# Binding the helical face of an archaeal RNase P protein

The surface covered here is a face of two neighboring helices with a short loop beside them. It is crowded with positively charged arginine and lysine side chains, and between them lie greasy aliphatic and aromatic ones. A binder therefore has two kinds of partner available: charges to pair with, and hydrophobic patches to cover.

The target is ribonuclease P protein component 4 from the DPANN group of archaea, possibly a single domain of it. Ribonuclease P is best known for trimming the leader from precursor transfer RNAs. The binder is a 74-residue minibinder. Structures and binding outcomes alike are a prediction model's plausible guesses; nothing here was measured.

Target sequence: MLKHAWKKIASERIAILFRQAEDAAKSGNLERATRYLFLARKLAMKYNLRFSREQRRKFCHKCYTWLQPGKNLEVRINSKLKAVEYICKSCGHINRYPYIKEKKAKKQVHQSEKTKK

Starting binder sequence: MSISVEDALAAEDAEIDSLFLEMILSDNEEEMEEKFRKVKAKVRERARKGEISEKAAEDFLQVAEDFYEAVKSR

A model of the two together, with the target as the first chain:
Amino acid sequence: MLKHAWKKIASERIAILFRQAEDAAKSGNLERATRYLFLARKLAMKYNLRFSREQRRKFCHKCYTWLQPGKNLEVRINSKLKAVEYICKSCGHINRYPYIKEKKAKKQVHQSEKTKK
Amino acid sequence: MSISVEDALAAEDAEIDSLFLEMILSDNEEEMEEKFRKVKAKVRERARKGEISEKAAEDFLQVAEDFYEAVKSR
Repeated sequence: MLKHAWKKIASERIAILFRQAEDAAKSGNLERATRYLFLARKLAMKYNLRFSREQRRKFCHKCYTWLQPGKNLEVRINSKLKAVEYICKSCGHINRYPYIKEKKAKKQVHQSEKTKK
Repeated sequence: MSISVEDALAAEDAEIDSLFLEMILSDNEEEMEEKFRKVKAKVRERARKGEISEKAAEDFLQVAEDFYEAVKSR
């Protein structure tokens, strides 16, 4: 059973690993980015930690490759499913993230928000 | 590029990964520095024995060093 203090330390170190992964991917080294992610996943499993929503969107959930805009990631809106799709060009998997709760509320209240542009 | 699938599989070394995780979890800089040295020594030892490829060893060392520097500078 892990103590709360160790989970906090592990979470901080996972954040560092994610920052290192992002830097590597921006420099064109997606495989090193995926290596940092692999270590972060091992750490999370060891201490039963969950990634934040922001962290979970950084990688493909089928092949666990780091997803970098402009390299191996395509982002689309799927209005039929009311989801944002993060498409992994490396394996073709579609990682879907719902926006129904936010979009429905904004659709009812924010119908005019598009005119703010 | 980068590492092939076969090189990636050779780079999956559970013992080295575990030592690296111990370094990552150090709760003070003095312990982290000591564990960083242990990670480096183990990686070099395994490479010398032929238990991991030289390419995998260099990648492990670079990842460990990059992480250590990231923690020290922050």

In the starting model, the binder's first and third helices did most of the work. On helix 1, Ile24 and Leu25 covered target residues Ala10, Arg13, Leu17, Leu43 and Tyr47, while Asp17 formed salt bridges with target Arg35 and Lys42. On helix 3, Asp59 paired with target Arg32, and Phe67 sat against target Arg13, Ile16 and Leu17. The backbones of binder Ile24 and Ser26 both hydrogen-bonded to target Arg13.

Each variant below was compared with the best design so far, which changed only when a variant was predicted to bind better.

## 1. Ala8Pro

Binding to the target after Ala8Pro was predicted to be improved, tentatively. Residue 8 sits in the loop before helix 1, where the alanine had no steady contact with the target. The proline rested against target Phe38. Nearby, binder Asp7 gained a salt bridge with target Arg41 and touched Tyr64, and binder Leu9 also reached Arg41. At the far end, Ala70 lost its contact with target Gln20. The larger nonpolar ring probably suited the aromatic Phe38 better than alanine's small methyl group. The mutation was carried forward.

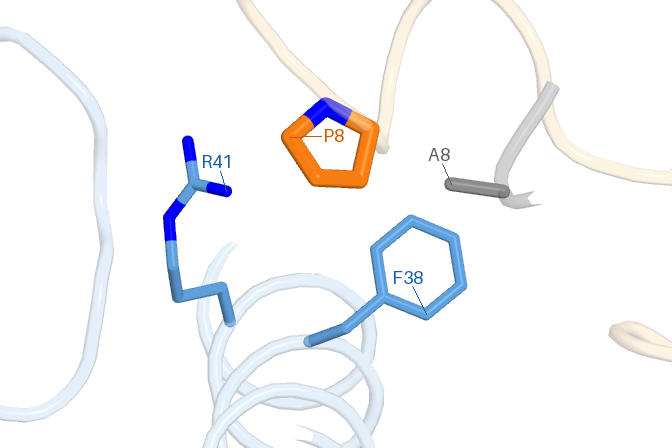
Close-up of Ala8Pro with the old binder laid onto the new pose, showing the old side chain in gray, the new one in orange, and target residues Phe38 and Arg41 in blue. Each close-up shows one of several predicted models, with close polar atoms joined by dashes; the discussion ignores those that don't recur across predictions.

## 2. Ala70Leu

With Ala70Leu, predicted binding deteriorated sharply relative to the best design so far. Residue 70 is near the end of helix 3, where the alanine made only slight contact with target Ile16 and Gln20. With leucine there, the model could not settle on a reliable placement of the binder, so there were no new contacts to interpret. Leucine is much bulkier than alanine, and crowding is a likely reason. The mutation was dropped.

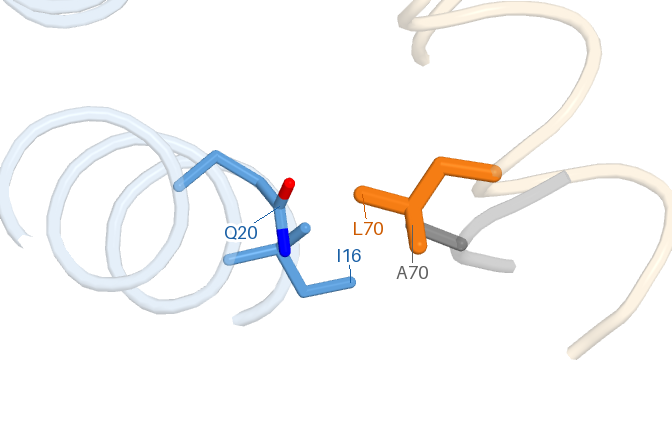
Close-up of Ala70Leu with target residues Ile16 and Gln20.

## 3. Arg74Met

Were the binder to take on Arg74Met, the predicted result would be essentially no change in binding. Residue 74 is the last in the chain, in a loop. Its arginine formed a salt bridge with the target's Glu12, whereas the methionine lay against target Ile16. Elsewhere, binder Asp59 gained a salt bridge with target Arg35, while Asp7 and Leu9 lost contacts with Tyr64, Arg41 and Lys42. One charged contact had been exchanged for a hydrophobic one, and the two may have been worth about the same. The arginine stayed.

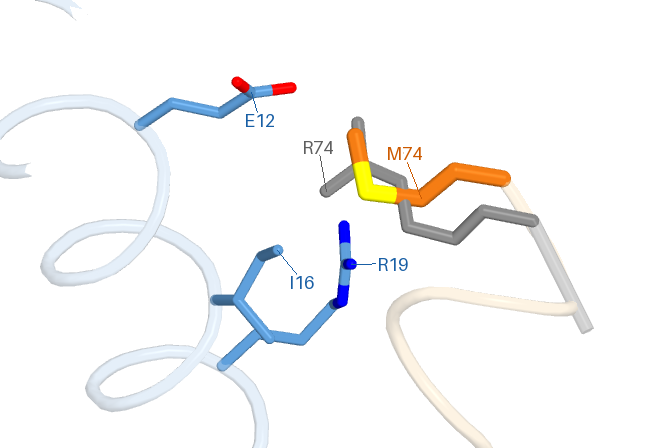
Close-up of Arg74Met with target residues Glu12, Ile16 and Arg19.

## 4. Glu6Ser

The predicted effect of Glu6Ser was close to neutral for binding. Glu6 lies in the loop before helix 1 and only grazed target Lys62 and Cys63; serine had no steady contact at all. Several neighbors also let go: Asp7 lost Tyr64, and the binder's Glu12 and Asp17 lost their contacts with target Phe38. Glutamate could in principle attract Lys62, but its hold was so slight that there was probably little to lose. The glutamate was kept.

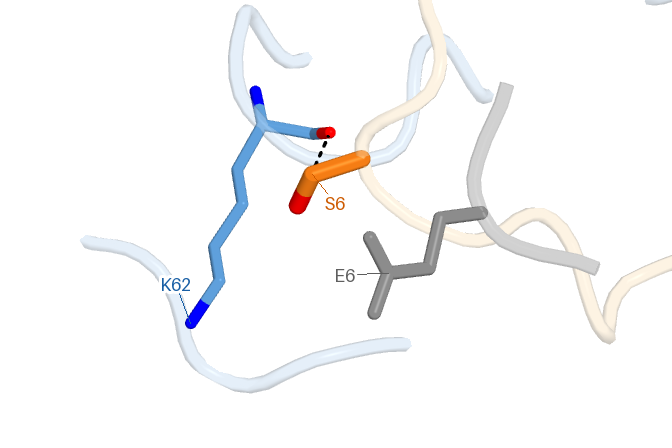
Close-up of Glu6Ser with target residue Lys62.

## 5. Ala56Thr

Introducing Ala56Thr gave tighter predicted binding. Residue 56 is at the start of helix 3, and neither the alanine nor the threonine had a steady contact with the target. The listed changes elsewhere were all losses: Asp7 gave up its salt bridge with target Arg41 and its contact with Tyr64, and Leu9 came away from Phe38. The contacts therefore do not explain the gain. The mutation was nevertheless carried forward.

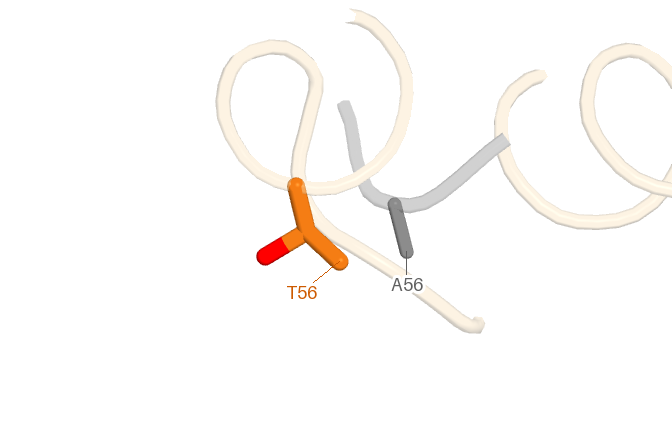
Close-up of Ala56Thr, with no target residue close enough to be drawn.

## 6. Val63Met

Relative to the best design so far, the Val63Met variant probably binds better, according to the prediction. Residue 63 is in the middle of helix 3, facing the target. Valine already lay against target Arg32, Arg35 and Tyr36. Methionine kept all three contacts, and the backbone at position 63 gained a hydrogen bond to Tyr36. Binder Asp66 lost its own hydrogen bond to that tyrosine, while Leu9 regained Phe38 and Val71 touched Arg13. Methionine's longer nonpolar side chain may cover this mixed patch more fully. The mutation joined the best design so far.

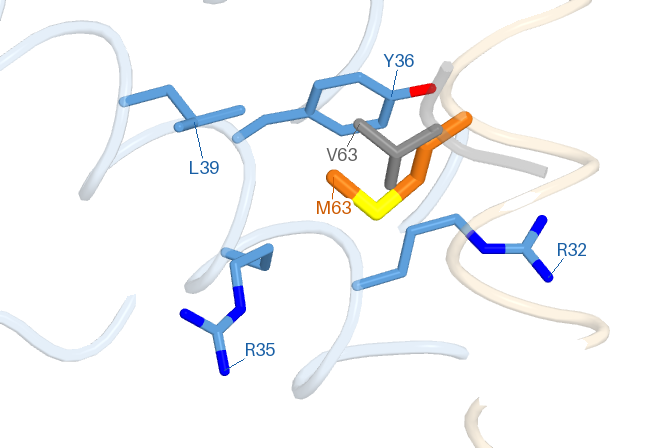
Close-up of Val63Met with target residues Arg32, Arg35, Tyr36 and Leu39.

## 7. Asp27Leu

Binding to the target after Asp27Leu was again predicted to be improved, tentatively. Residue 27 is in the loop that follows helix 1. The aspartate had only marginal contact with target Trp6 and Ile9. The leucine settled against Met1 and Trp6, and its neighbor Leu25 also reached Trp6. Binder Val71 lost its contact with Arg13. The likely reason is polarity: a charged side chain gains little beside methionine and tryptophan, whereas a greasy one can cover them. The mutation was carried forward.

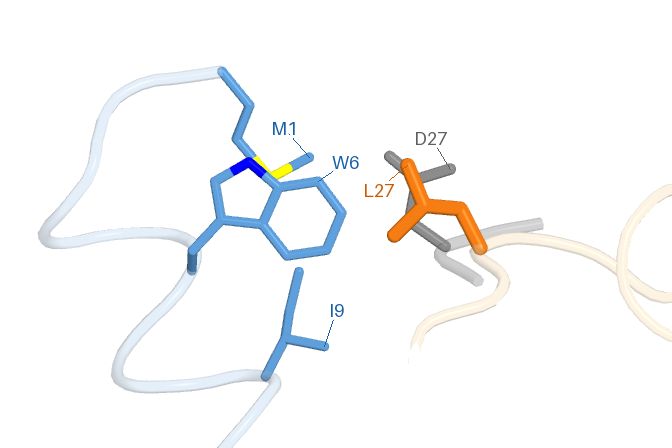
Close-up of Asp27Leu with target residues Met1, Trp6 and Ile9.

## 8. Leu9Gly/Glu29Pro/Phe60Tyr

For Leu9Gly/Glu29Pro/Phe60Tyr, predicted binding persisted nearly unchanged relative to the best design so far. Leu9, in the loop before helix 1, had rested on target Thr34 and Arg35; glycine, with no side chain to offer, only skimmed them and Phe38. Residue 29, in helix 2, was away from the target before and after. On helix 3, tyrosine at position 60 kept phenylalanine's contact with Arg35. Pro8 gained Thr34, but the binder's Glu12 lost its salt bridge with Arg35. These gains and losses may have offset one another, though the three mutations cannot be judged separately. None was kept.

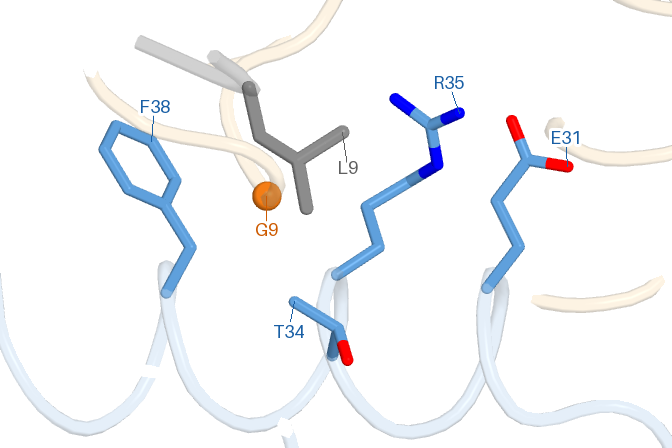
Close-up of Leu9Gly with target residues Glu31, Thr34, Arg35 and Phe38.

## 9. Ser26Lys

Were the binder to take on Ser26Lys, the predicted result would be a large loss of binding. Residue 26 is in the loop just after helix 1, and its backbone hydrogen bond to target Arg13 was present with either side chain. The listed contacts therefore do not account for the drop. One possible reason is charge, since lysine brings a positive group close to an arginine that is also positive. Serine, small and neutral, remained.

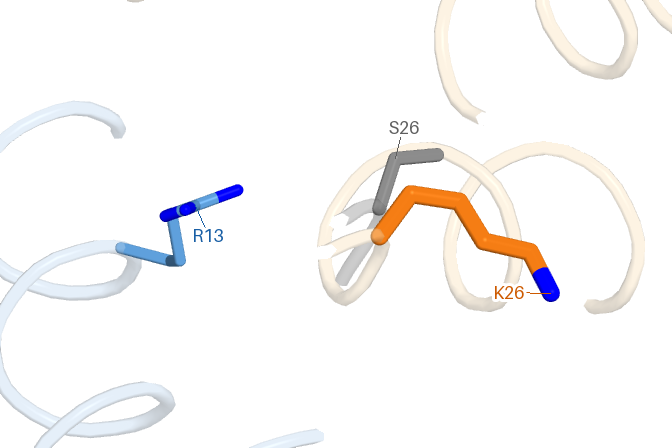
Close-up of Ser26Lys with target residue Arg13.

## 10. Asp7His/Lys55Arg/Phe67Val

The predicted effect of Asp7His/Lys55Arg/Phe67Val was roughly neutral for binding. In the loop, Asp7 had touched target Phe38 and formed a salt bridge with Arg41; histidine had no steady contact. On helix 3, arginine at position 55 preserved lysine's salt bridge with target Glu31, as expected from their shared positive charge. Phe67, also on helix 3, had covered Ile16 and Leu17, while the smaller valine met Tyr36 instead. Ile24 lost a contact with Leu39, and Met63 lost its backbone hydrogen bond to Tyr36. Why so many losses cost so little is unclear, and the combination hides any individual effect. The variant was set aside.

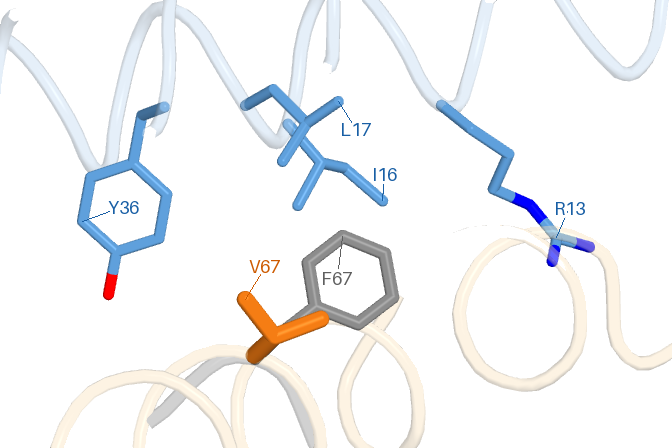
Close-up of Phe67Val with target residues Arg13, Ile16, Leu17 and Tyr36.

## 11. Leu9Gly/Arg46Lys/Phe60Tyr

Introducing Leu9Gly/Arg46Lys/Phe60Tyr gave tighter predicted binding. Two of these mutations had appeared together in variant 8. Glycine at position 9 again replaced leucine's contacts with target Thr34 and Arg35 by a light touch on those residues and Phe38. This time Tyr60 had no steady contact, whereas Phe60 had lain against Arg35. Residue 46, in helix 2, was away from the target as either arginine or lysine. The contacts do not explain the gain. Compared with variant 8, this one had Arg46Lys and lacked Glu29Pro, so either difference could matter. All three mutations were carried forward.

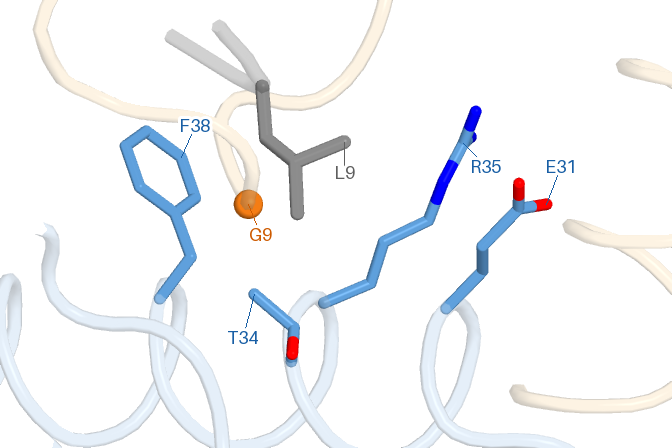
Close-up of Leu9Gly, from the variant with Arg46Lys, with target residues Glu31, Thr34, Arg35 and Phe38.

## 12. Ser2Pro

Relative to the best design so far, the Ser2Pro variant probably binds about the same, by prediction. Residue 2 is in the loop at the start of the chain. The serine had hydrogen-bonded to target Glu31 in the starting model, but it no longer had a steady contact by this stage, and proline found none either. Asp17 gained a contact with target Leu39 while Ala10 lost Phe38. A position away from the target probably had little to contribute directly. Serine was retained.

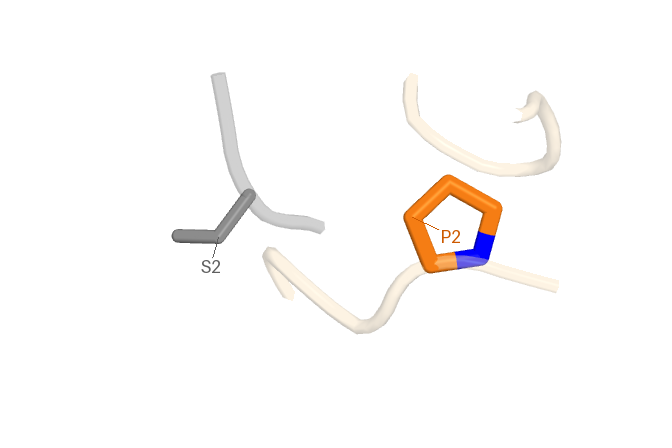
Close-up of Ser2Pro with the old binder laid onto the new pose and no target residue close enough to be drawn.

## 13. Gly9Gln/Phe20Tyr/Met63Gln

Binding to the target after Gly9Gln/Phe20Tyr/Met63Gln was predicted to be greatly reduced. In the loop, glutamine at position 9 rested on target Phe38, where glycine had made only light contact. On helix 1, tyrosine at position 20 kept phenylalanine's contact with Leu39. On helix 3, glutamine at position 63 still met Arg32, Arg35 and Tyr36, but the backbone hydrogen bond to Tyr36 was gone. Asp66 gained a salt bridge with Arg32, and Asp7 lost Phe38. All three mutations added polarity, which may suit the greasy parts of this surface poorly, but the blame cannot be divided among them. All were dropped.

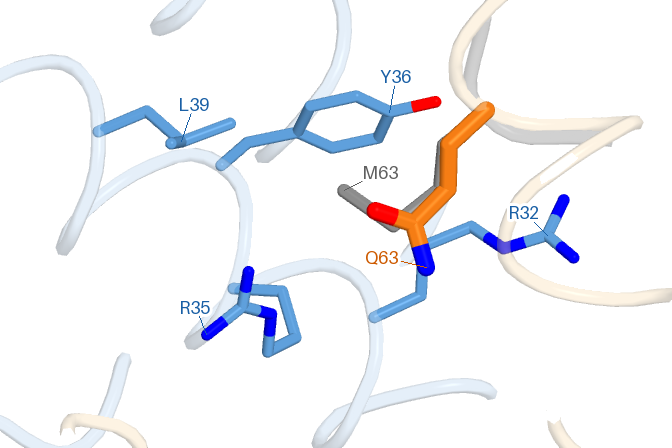
Close-up of Met63Gln with target residues Arg32, Arg35, Tyr36 and Leu39.

## 14. Asp7Leu

With Asp7Leu, predicted binding persisted almost unchanged relative to the best design so far. In the loop before helix 1, Asp7 combined a contact with target Phe38 and a salt bridge with Arg41. Leucine gave up the charge pairing but lay against Phe38, Arg41 and Met45, and binder Ala11 also reached Phe38. Extra hydrophobic contact probably made up for the lost salt bridge. The aspartate stayed.

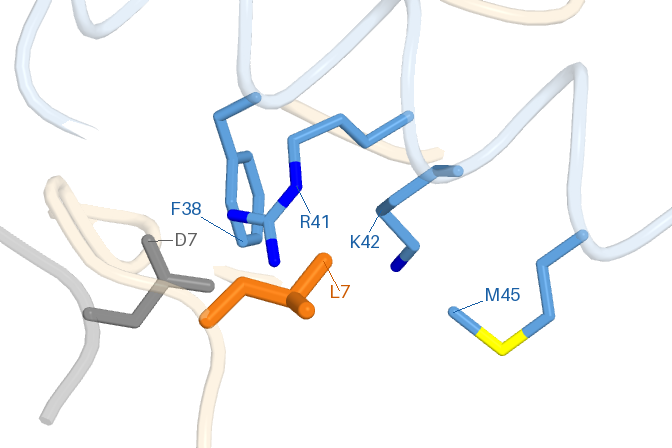
Close-up of Asp7Leu with target residues Phe38, Arg41, Lys42 and Met45.

## 15. Ile24Leu

Were the binder to take on Ile24Leu, the predicted result would be a large loss of binding. Residue 24 is near the end of helix 1. Isoleucine's side chain covered target Arg13 and Leu17; leucine kept Leu17 but exchanged Arg13 for Leu43. The backbone hydrogen bond to Arg13 survived. Around it, Leu25 lost Ala10 and Met63 lost its backbone hydrogen bond to Tyr36. The two side chains match in size and polarity, so the difference in branching may be what mattered. Isoleucine was kept.

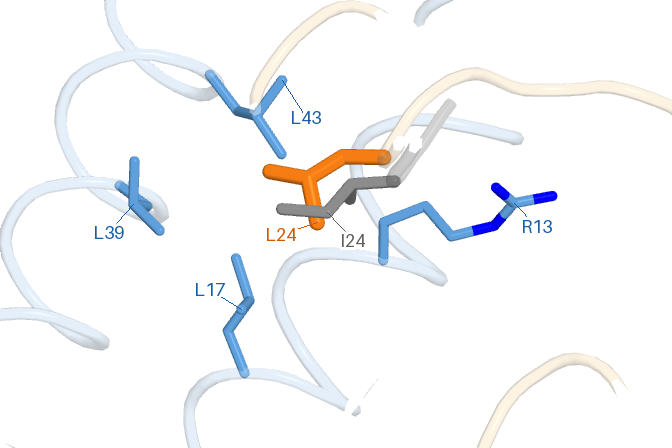
Close-up of Ile24Leu with target residues Arg13, Leu17, Leu39 and Leu43.

## 16. Ala70Val

The predicted effect of Ala70Val was about neutral for binding. This was the helix 3 position tested earlier with leucine. Alanine only brushed target Ile16 and Gln20, while valine made a firmer contact with Ile16. Valine is smaller than leucine, which may be why it was tolerated, but the added contact brought no clear benefit. Alanine remained.

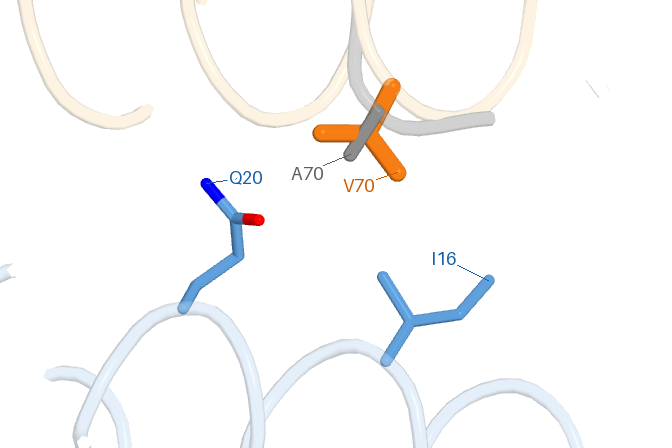
Close-up of Ala70Val with target residues Ile16 and Gln20.

## 17. Asp17Phe

Introducing Asp17Phe left predicted binding about steady. Residue 17 is on helix 1, and by this stage its aspartate had only slight contact with target Phe38 and Leu39. Phenylalanine lay against both, and against Arg35. Pro8, Asp59 and Tyr60 also gained contacts, while Asp7 and Ala10 lost theirs with Phe38. The new aromatic contacts may have been offset by those losses. The aspartate was retained.

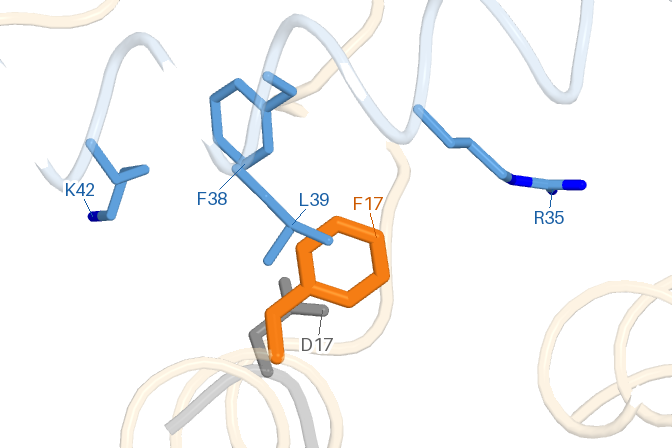
Close-up of Asp17Phe with target residues Arg35, Phe38, Leu39 and Lys42.

## The final design

The overall best was the design from variant 11, carrying Ala8Pro, Leu9Gly, Asp27Leu, Arg46Lys, Ala56Thr, Phe60Tyr and Val63Met. It was predicted to bind far better than the starting design, and the model was confident in its interface.

Final binder sequence: MSISVEDPGAAEDAEIDSLFLEMILSLNEEEMEEKFRKVKAKVREKARKGEISEKTAEDYLQMAEDFYEAVKSR

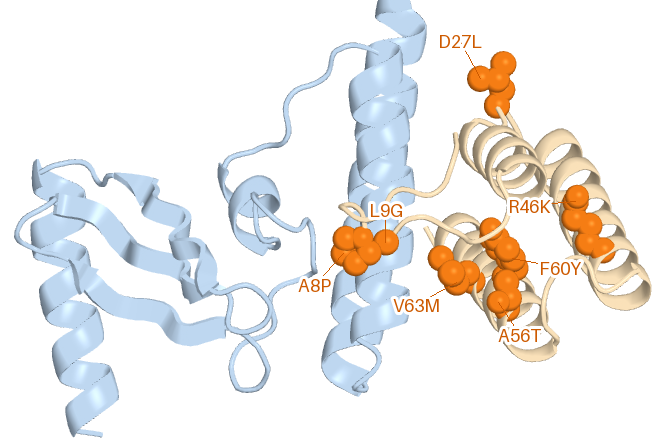
The whole final complex, with the target in pale blue, the binder in pale orange, and side chains that differ from the start as orange spheres.

## What this target wants from a binder

The predictions favor a hydrophobic core on helix 1, flanked by acidic residues that meet the target's arginines. Ile24 looked the most exacting part of that core, since even leucine was predicted to cost a great deal. Phe20, Leu21 and Leu25 cover neighboring greasy residues, but none was tested alone.

In the loops, the predictions favor proline at 8, against Phe38, and leucine at 27, against Met1 and Trp6. Position 26 is best left small and neutral, with lysine avoided. On helix 3, methionine at 63 looked better than valine; glutamine there was tried only within a poor combination. Position 70 tolerated alanine or valine, but leucine is best avoided.

Acidic residues at 12 and 59 pair with target arginines in the final model, though neither was tested by mutation. Charge seemed less essential at 7 and 17, where leucine and phenylalanine respectively were predicted to do about as well as aspartate. Glycine at 9 and tyrosine at 60 remain uncertain, because they were tried only alongside other mutations. Threonine at 56 was favored without touching the target, a reminder that contacts do not explain every predicted gain.